Engineer: The target is acylphosphatase from Thermovirga: MSQKAAHVRIIGHVQGVGFRWQAMLLARSLNIDGWIRNCQDGTVEAFIQGEKDAVTQMLQWLKIGPPRAKVEALEVSWCETGHEIKGFNIIG

The starting antibody Fv, numbered sequentially along each chain: VH: EVKLVESGPELKKPGETVKISCKASGFSLTNYDMNWVKQAPGKGLKWMGWIILDTGEPTYADDFKGRFAFSLETSASTAYLQINNLKNEDTATYFCARSNIYTNAFDYWGQGTTLTVSS VL: DIVMTQAPATLSVTPGDRVSLSCRASQSILRVLYWYQQKSHESPRLLLKYVNFLESGIPSRFSGSGSGSDFTLTINSVEPEDVGMYYCQNILTKTFTFGGGTKLEIK

Folding the sequences together gives this model.
Amino acid sequence: MSQKAAHVRIIGHVQGVGFRWQAMLLARSLNIDGWIRNCQDGTVEAFIQGEKDAVTQMLQWLKIGPPRAKVEALEVSWCETGHEIKGFNIIG
Amino acid sequence: EVKLVESGPELKKPGETVKISCKASGFSLTNYDMNWVKQAPGKGLKWMGWIILDTGEPTYADDFKGRFAFSLETSASTAYLQINNLKNEDTATYFCARSNIYTNAFDYWGQGTTLTVSS
Amino acid sequence: DIVMTQAPATLSVTPGDRVSLSCRASQSILRVLYWYQQKSHESPRLLLKYVNFLESGIPSRFSGSGSGSDFTLTINSVEPEDVGMYYCQNILTKTFTFGGGTKLEIK
């Protein structure tokens, strides 16, 4: 089983649109560990870790967001796996 | 309790106009949208579009761009569907359904408004 | 536009049967797929969100599976009150497309 981990910054009209809540539901459905938060500069930041296929699907969704969102860019920084985060939560 | 109450049945002739209302109660409109769904007799559900309850900004599905208009009277917590230049194919039950921004699930529906358009 | 195809059109079952209803999307919608039930002369009712998250108040005999373009609603042991229409819905795109529906009926 191939594990992947990434830090992600989501740029656009992405706050106040239900982004973090829908991301959390999808991540939990995909058995992805990590977190998501609003940043003061108006972006959203996330960490995701899970099986390769699940992480790929999560990234595909993060490029789209919920219906009210307008995602303009997605910055992905791949990380080493093995982080001890369990479950997926909104942290800010 | 959350409620969506639609206006009563309509009987119309081709070329006329109808305005269906959907009165919302039991929740704050903030972070909600109102969806309109058409169900022709014996047919499935067809999404027509939505109106953002925070702003009154409508979005229409491709098949419903033109003769269809969504509007919102915020002071009365009432959303409206207007259909102009009615056609026989507009005969259907029309539902309003709310969705929140957190899931976009249609968790509460109006009872439906039956529209009959006949010569 | 994404086309949602449901099969079979009608499913006739005996109470207690385990049944599966199919929903296929014309292109991948990831896991952003919801299910609704509509009983005769009623408004639709939300059953499941994001494939497998059961809505509050829905019996645990309902479950969902699938990902990408192929999805299944399963009723583990059908009860007489489950008669009605079942619709899948795409919400990945900004056009919330419904499938054509499956009618569940008791023999």

Analyst: All structures and binding outcomes here are computer predictions, not measurements.

Engineer: Suppose we put leucine in place of heavy Asp33, serine for heavy Asp54, alanine for light Phe53 and threonine for light Lys94. What happens to binding?

Analyst: It likely weakens sharply. Both aspartates originally form salt bridges with the target's Arg68, while light Lys94 hydrogen-bonds to that same loop's backbone. Losing those charges plausibly hurts, but the mutant cannot be placed reliably.

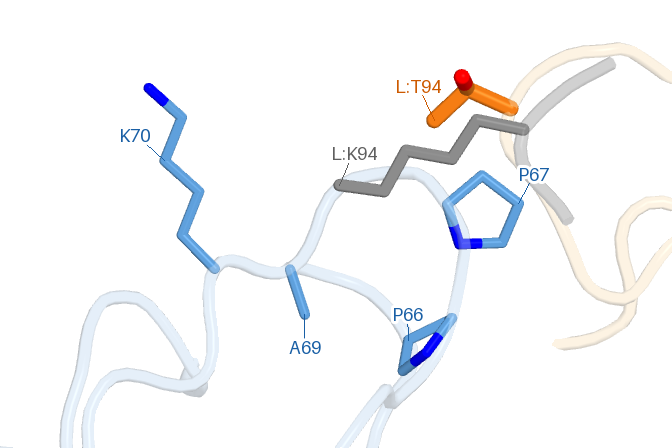
Light Lys94 to threonine near target Pro67 and Ala69, with the old side chain gray, the new orange and target residues blue. In every panel, a dashed line is a polar contact in that particular model; the text follows the consensus of the predictions, so the two can differ.

Engineer: Does alanine in place of heavy Asp54, with valine for heavy Ile101, phenylalanine for heavy Tyr102 and tyrosine for light Phe53, make a weaker binder?

Analyst: Yes, much weaker in the prediction. Three substitutions are conservative, but alanine removes a salt-bridge partner for target Arg68. With no dependable bound structure, blaming it remains a guess.

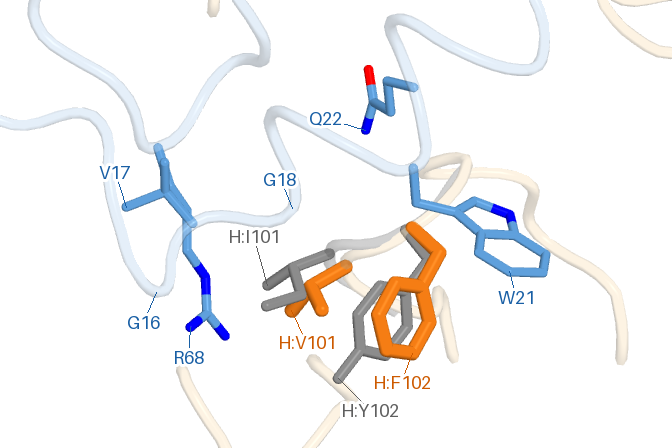
Heavy Ile101 to valine and Tyr102 to phenylalanine near target Val17, Trp21 and Arg68.

Engineer: How does affinity change with arginine in place of heavy Asn31 and lysine for light Leu30?

Analyst: Predicted affinity falls steeply, leaving the binding geometry uncertain. Arginine may repel target Arg68, which heavy Asn31 grazes. Lysine brings charge where leucine rests against the target's Gln57, Gln60 and Trp61.

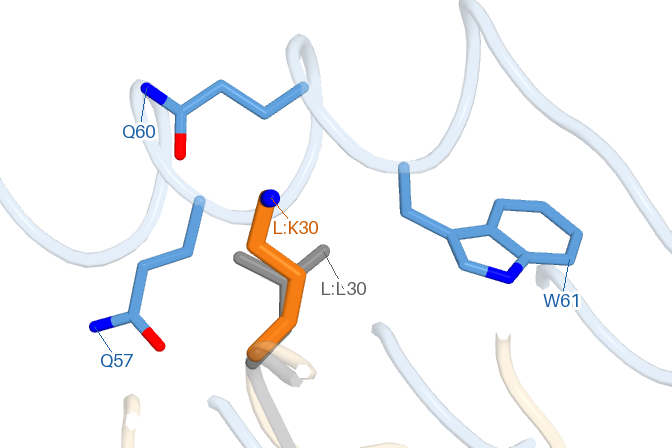
Light Leu30 to lysine near target Gln57, Gln60 and Trp61.

Engineer: Where does a mutant rank with serine in place of heavy Asn31, leucine for heavy Asp33, isoleucine for heavy Asn104 and tyrosine for light Leu92?

Analyst: Far below the current lead, still the starting design, in predicted binding. No trustworthy complex emerges, but leucine cannot keep the salt bridge to target Arg68, nor isoleucine the side-chain hydrogen bond to target Gln22.

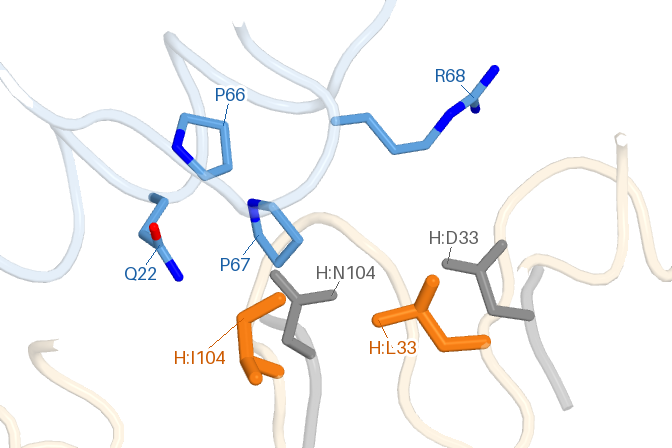
Heavy Asn104 to isoleucine and Asp33 to leucine near target Gln22, Pro67 and Arg68.

Engineer: Does tyrosine in place of heavy Trp50, with methionine for heavy Tyr102, do anything to binding?

Analyst: Yes, it is predicted to weaken it. Methionine still meets target Trp21, but tyrosine loses tryptophan's contacts with target Pro67 and Arg68, suggesting that the broader ring matters.

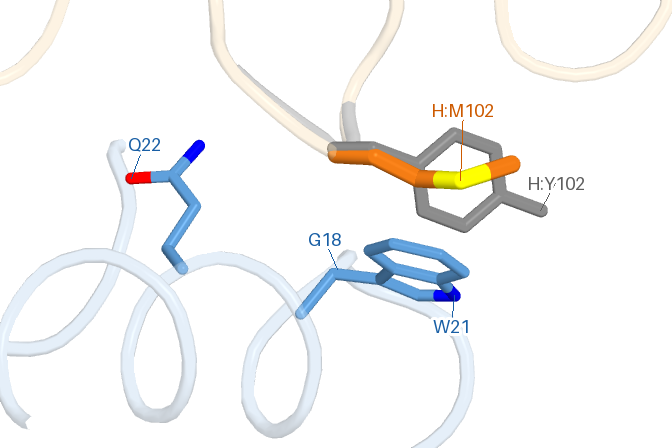
Heavy Tyr102 to methionine near target Gly18, Trp21 and Gln22.

Engineer: Is association disrupted by isoleucine in place of heavy Tyr32, arginine for heavy Thr103, phenylalanine for light Tyr50 and glutamate for light Leu92?

Analyst: Yes, severely, in the model. Phenylalanine loses the hydrogen bond to target Gln22 and the contact with Leu26. Glutamate sets a charge against the target's nonpolar Ile64, and arginine brushes Trp21 and Leu25, either of which could be costly.

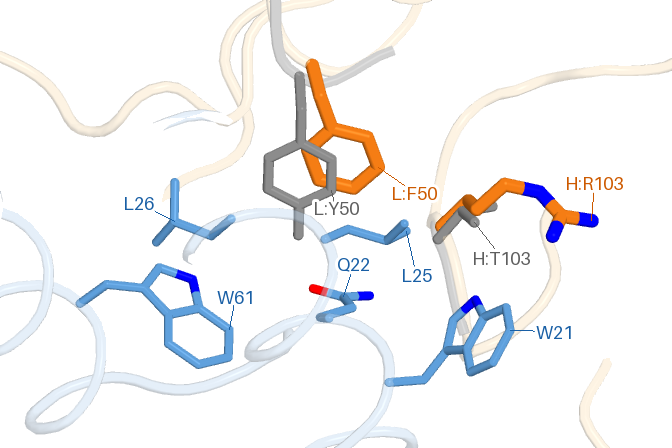
Light Tyr50 to phenylalanine and heavy Thr103 to arginine near target Trp21, Gln22 and Leu25.

Engineer: What if leucine goes in place of both heavy Ile101 and heavy Tyr102?

Analyst: Binding probably weakens greatly. Heavy Leu101 loses contact with target Gly18, and the backbone bond to target Gln22 passes to heavy Leu102. Hydrogen bonds to the target's Arg68 and Ala69 also vanish, so shape seems to matter beyond hydrophobicity.

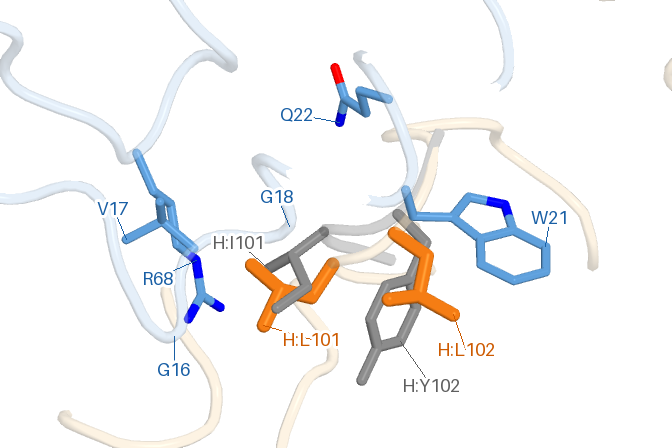
Heavy Ile101 and Tyr102 to leucine near target Gly18, Trp21 and Gln22.

Engineer: Is the binder weaker with aspartate in place of heavy Asn31 and Tyr102, and leucine for light Val32 and Ile91?

Analyst: Yes, the prediction is far weaker, with no credible docking arrangement. A small, charged aspartate is presumably a poor substitute for tyrosine's ring against target Trp21. The other positions originally make only glancing contacts.

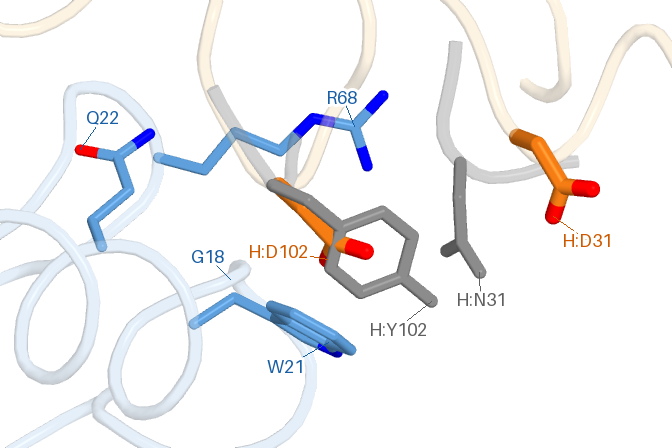
Heavy Tyr102 and Asn31 to aspartate near target Trp21 and Arg68.

Engineer: Describe the effect of phenylalanine in place of heavy Tyr32, serine for heavy Asn104, leucine for light Phe53 and aspartate for light Glu55.

Analyst: Predicted affinity rises, and this mutant becomes the current lead. Phenylalanine keeps the backbone bond to target Arg68, and serine still bonds to target Gln22. Leucine gives up target Arg28, and aspartate makes no lasting contact. Light Tyr50 and Asn52 gain hydrogen bonds to target Ser29, which may help, though no mutation is isolated.

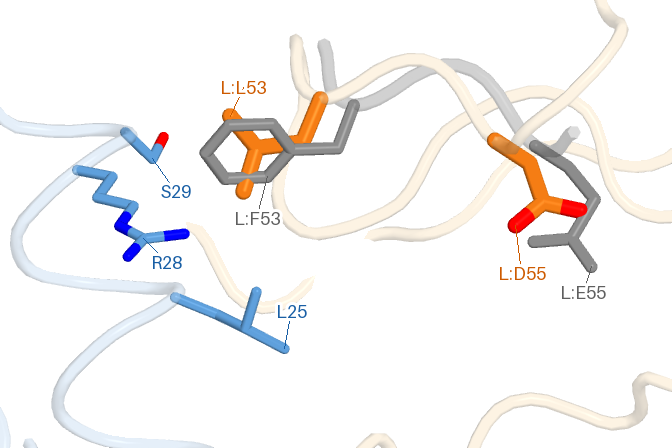
Light Phe53 to leucine and Glu55 to aspartate near target Leu25, Arg28 and Ser29.

Engineer: How does it rank with isoleucine in place of light Tyr50 and Leu53, phenylalanine for light Ile91 and arginine for light Lys94?

Analyst: Above the current lead in predicted binding, so all four carry forward. Phenylalanine adds a ring against target Pro67, perhaps a favorable stacking partner. Yet light Ile50 retains only target Leu25, light Ile53 disengages, and arginine loses the backbone bond to target Pro67. The contacts do not fully explain the gain.

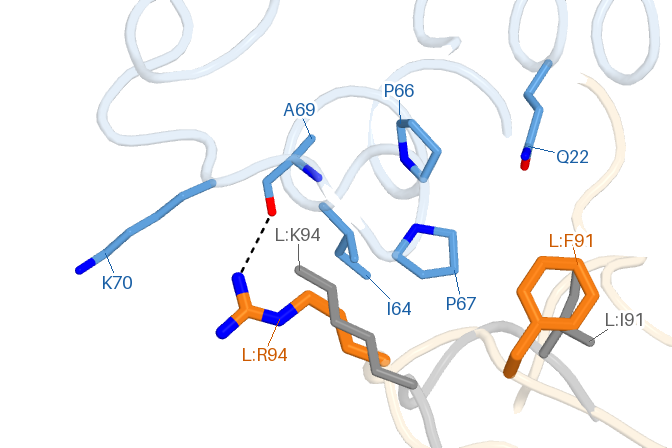
Light Lys94 to arginine and Ile91 to phenylalanine near target Pro67 and Ala69.

Engineer: Does isoleucine in place of light Leu30, with lysine back for light Arg94, affect binding?

Analyst: Yes, it is expected to strengthen it, making this the current lead. Isoleucine adds the target's Leu26 and Gln57 to Gln60 and Trp61. Lysine keeps target Pro67 and Ala69 while gaining packing and a backbone hydrogen bond at Ile64. Either closer fit could be responsible.

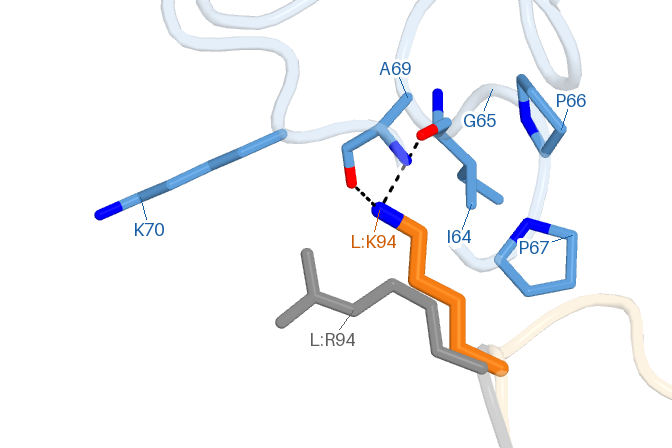
Light Arg94 to lysine near target Ile64, Pro67 and Ala69.

Engineer: Does phenylalanine in place of heavy Asp54, with leucine for heavy Thr103, glutamate for heavy Ser104 and leucine for light Val32, disrupt association?

Analyst: Yes, the modelled loss is large. Glutamate still bonds to target Gln22, and light Leu32 gains packing against target Trp61. These apparently cannot offset a lost salt bridge to target Arg68 and light Lys94's separation from target Ile64.

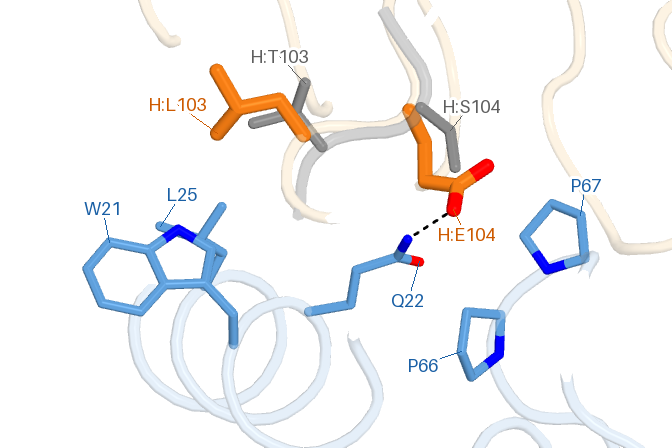
Heavy Ser104 to glutamate and Thr103 to leucine near target Gln22, Leu25 and Pro67.

Engineer: Suppose we introduce glutamine in place of heavy Asp33 and phenylalanine for heavy Ile101. What happens?

Analyst: Binding probably weakens. Glutamine touches target Arg68 but cannot pair with its charge. Phenylalanine reaches target Gly16 while losing Arg68 and the backbone bond to Gln22. Heavy Phe32 also releases target Arg68, suggesting a looser grip there.

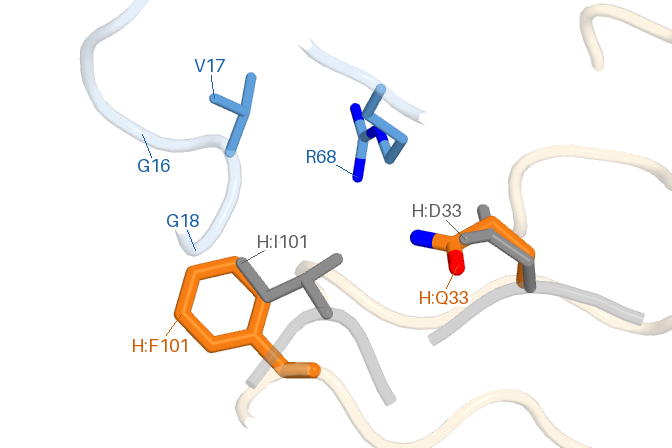
Heavy Ile101 to phenylalanine and Asp33 to glutamine near target Gly16, Val17 and Arg68.

Engineer: Do we get a weaker binder with serine in place of heavy Asn31, tyrosine for heavy Ile52, and histidine for heavy Asp54 and Tyr102?

Analyst: Yes, far weaker by prediction. Heavy His102 keeps target Trp21, and tyrosine leans on target Arg68. That packing seems unable to replace heavy Asp54's salt bridge and heavy Phe32's backbone bond, both lost.

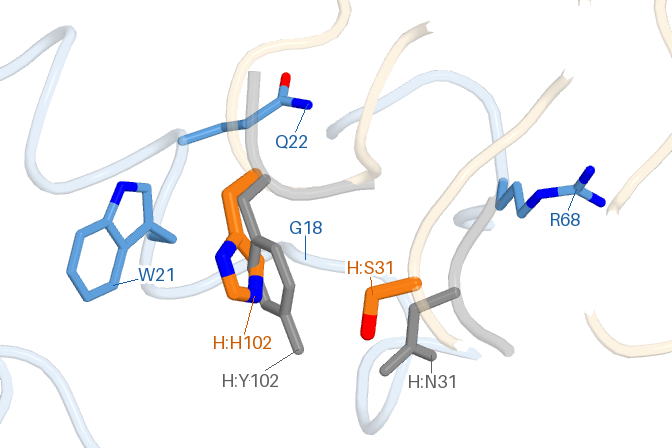
Heavy Tyr102 to histidine and Asn31 to serine near target Trp21 and Arg68.

Engineer: What becomes of affinity with serine in place of heavy Asn31 and Ile52, leucine for light Ile50 and valine for light Leu92?

Analyst: Predicted affinity drops sharply. Leucine keeps target Leu25, but the shorter valine scarcely reaches target Ile64, and light Lys94 no longer lies against target Pro67. Contacts appear elsewhere, so the size of the drop is hard to explain.

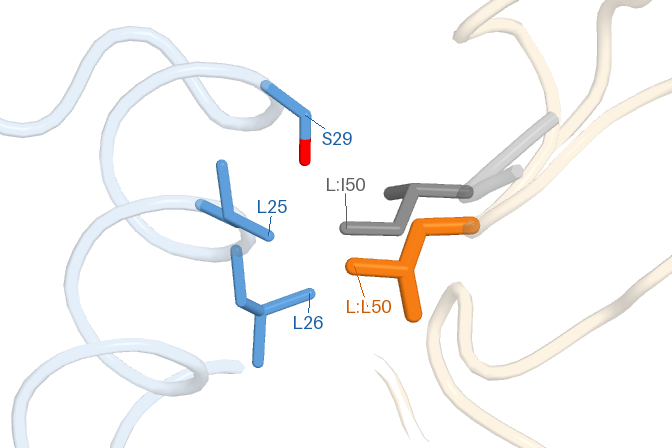
Light Ile50 to leucine near target Leu25, Leu26 and Ser29.

Engineer: Which design is best overall, and what does this target want?

Analyst: The current lead, confidently modelled and predicted to bind far better than the start: VH: EVKLVESGPELKKPGETVKISCKASGFSLTNFDMNWVKQAPGKGLKWMGWIILDTGEPTYADDFKGRFAFSLETSASTAYLQINNLKNEDTATYFCARSNIYTSAFDYWGQGTTLTVSS VL: DIVMTQAPATLSVTPGDRVSLSCRASQSIIRVLYWYQQKSHESPRLLLKIVNILDSGIPSRFSGSGSGSDFTLTINSVEPEDVGMYYCQNFLTKTFTFGGGTKLEIK

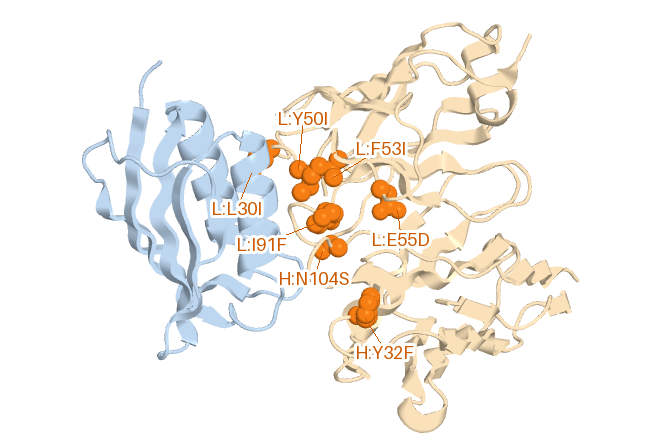
The final complex, target pale blue and binder pale orange, with side chains that differ from the start as orange spheres.

Analyst: It carries heavy Phe32 and Ser104, and light Ile30, Ile50, Ile53, Asp55 and Phe91. Since mutations come in groups, individual preferences are inferences.

The predictions favor surrounding target Arg68 with acidic heavy Asp33 and Asp54, broad heavy Trp50 and branched heavy Ile101. Target Pro67 suits rings from heavy Trp50 and light Phe91 and Phe96, with light Lys94 bonding to the nearby backbone. On the target's helices, Trp21 takes heavy Tyr102, Gln22 a small polar partner in heavy Ser104, and Ser29 a hydrogen bond from light Arg31. Aliphatic light Ile30, Ile50 and Leu92 cover the target's Trp61, Leu25 and Ile64, respectively.

They argue against removing either heavy aspartate, reshaping heavy Ile101 or Tyr102, shortening light Leu92, or putting charge at light positions 30 and 92.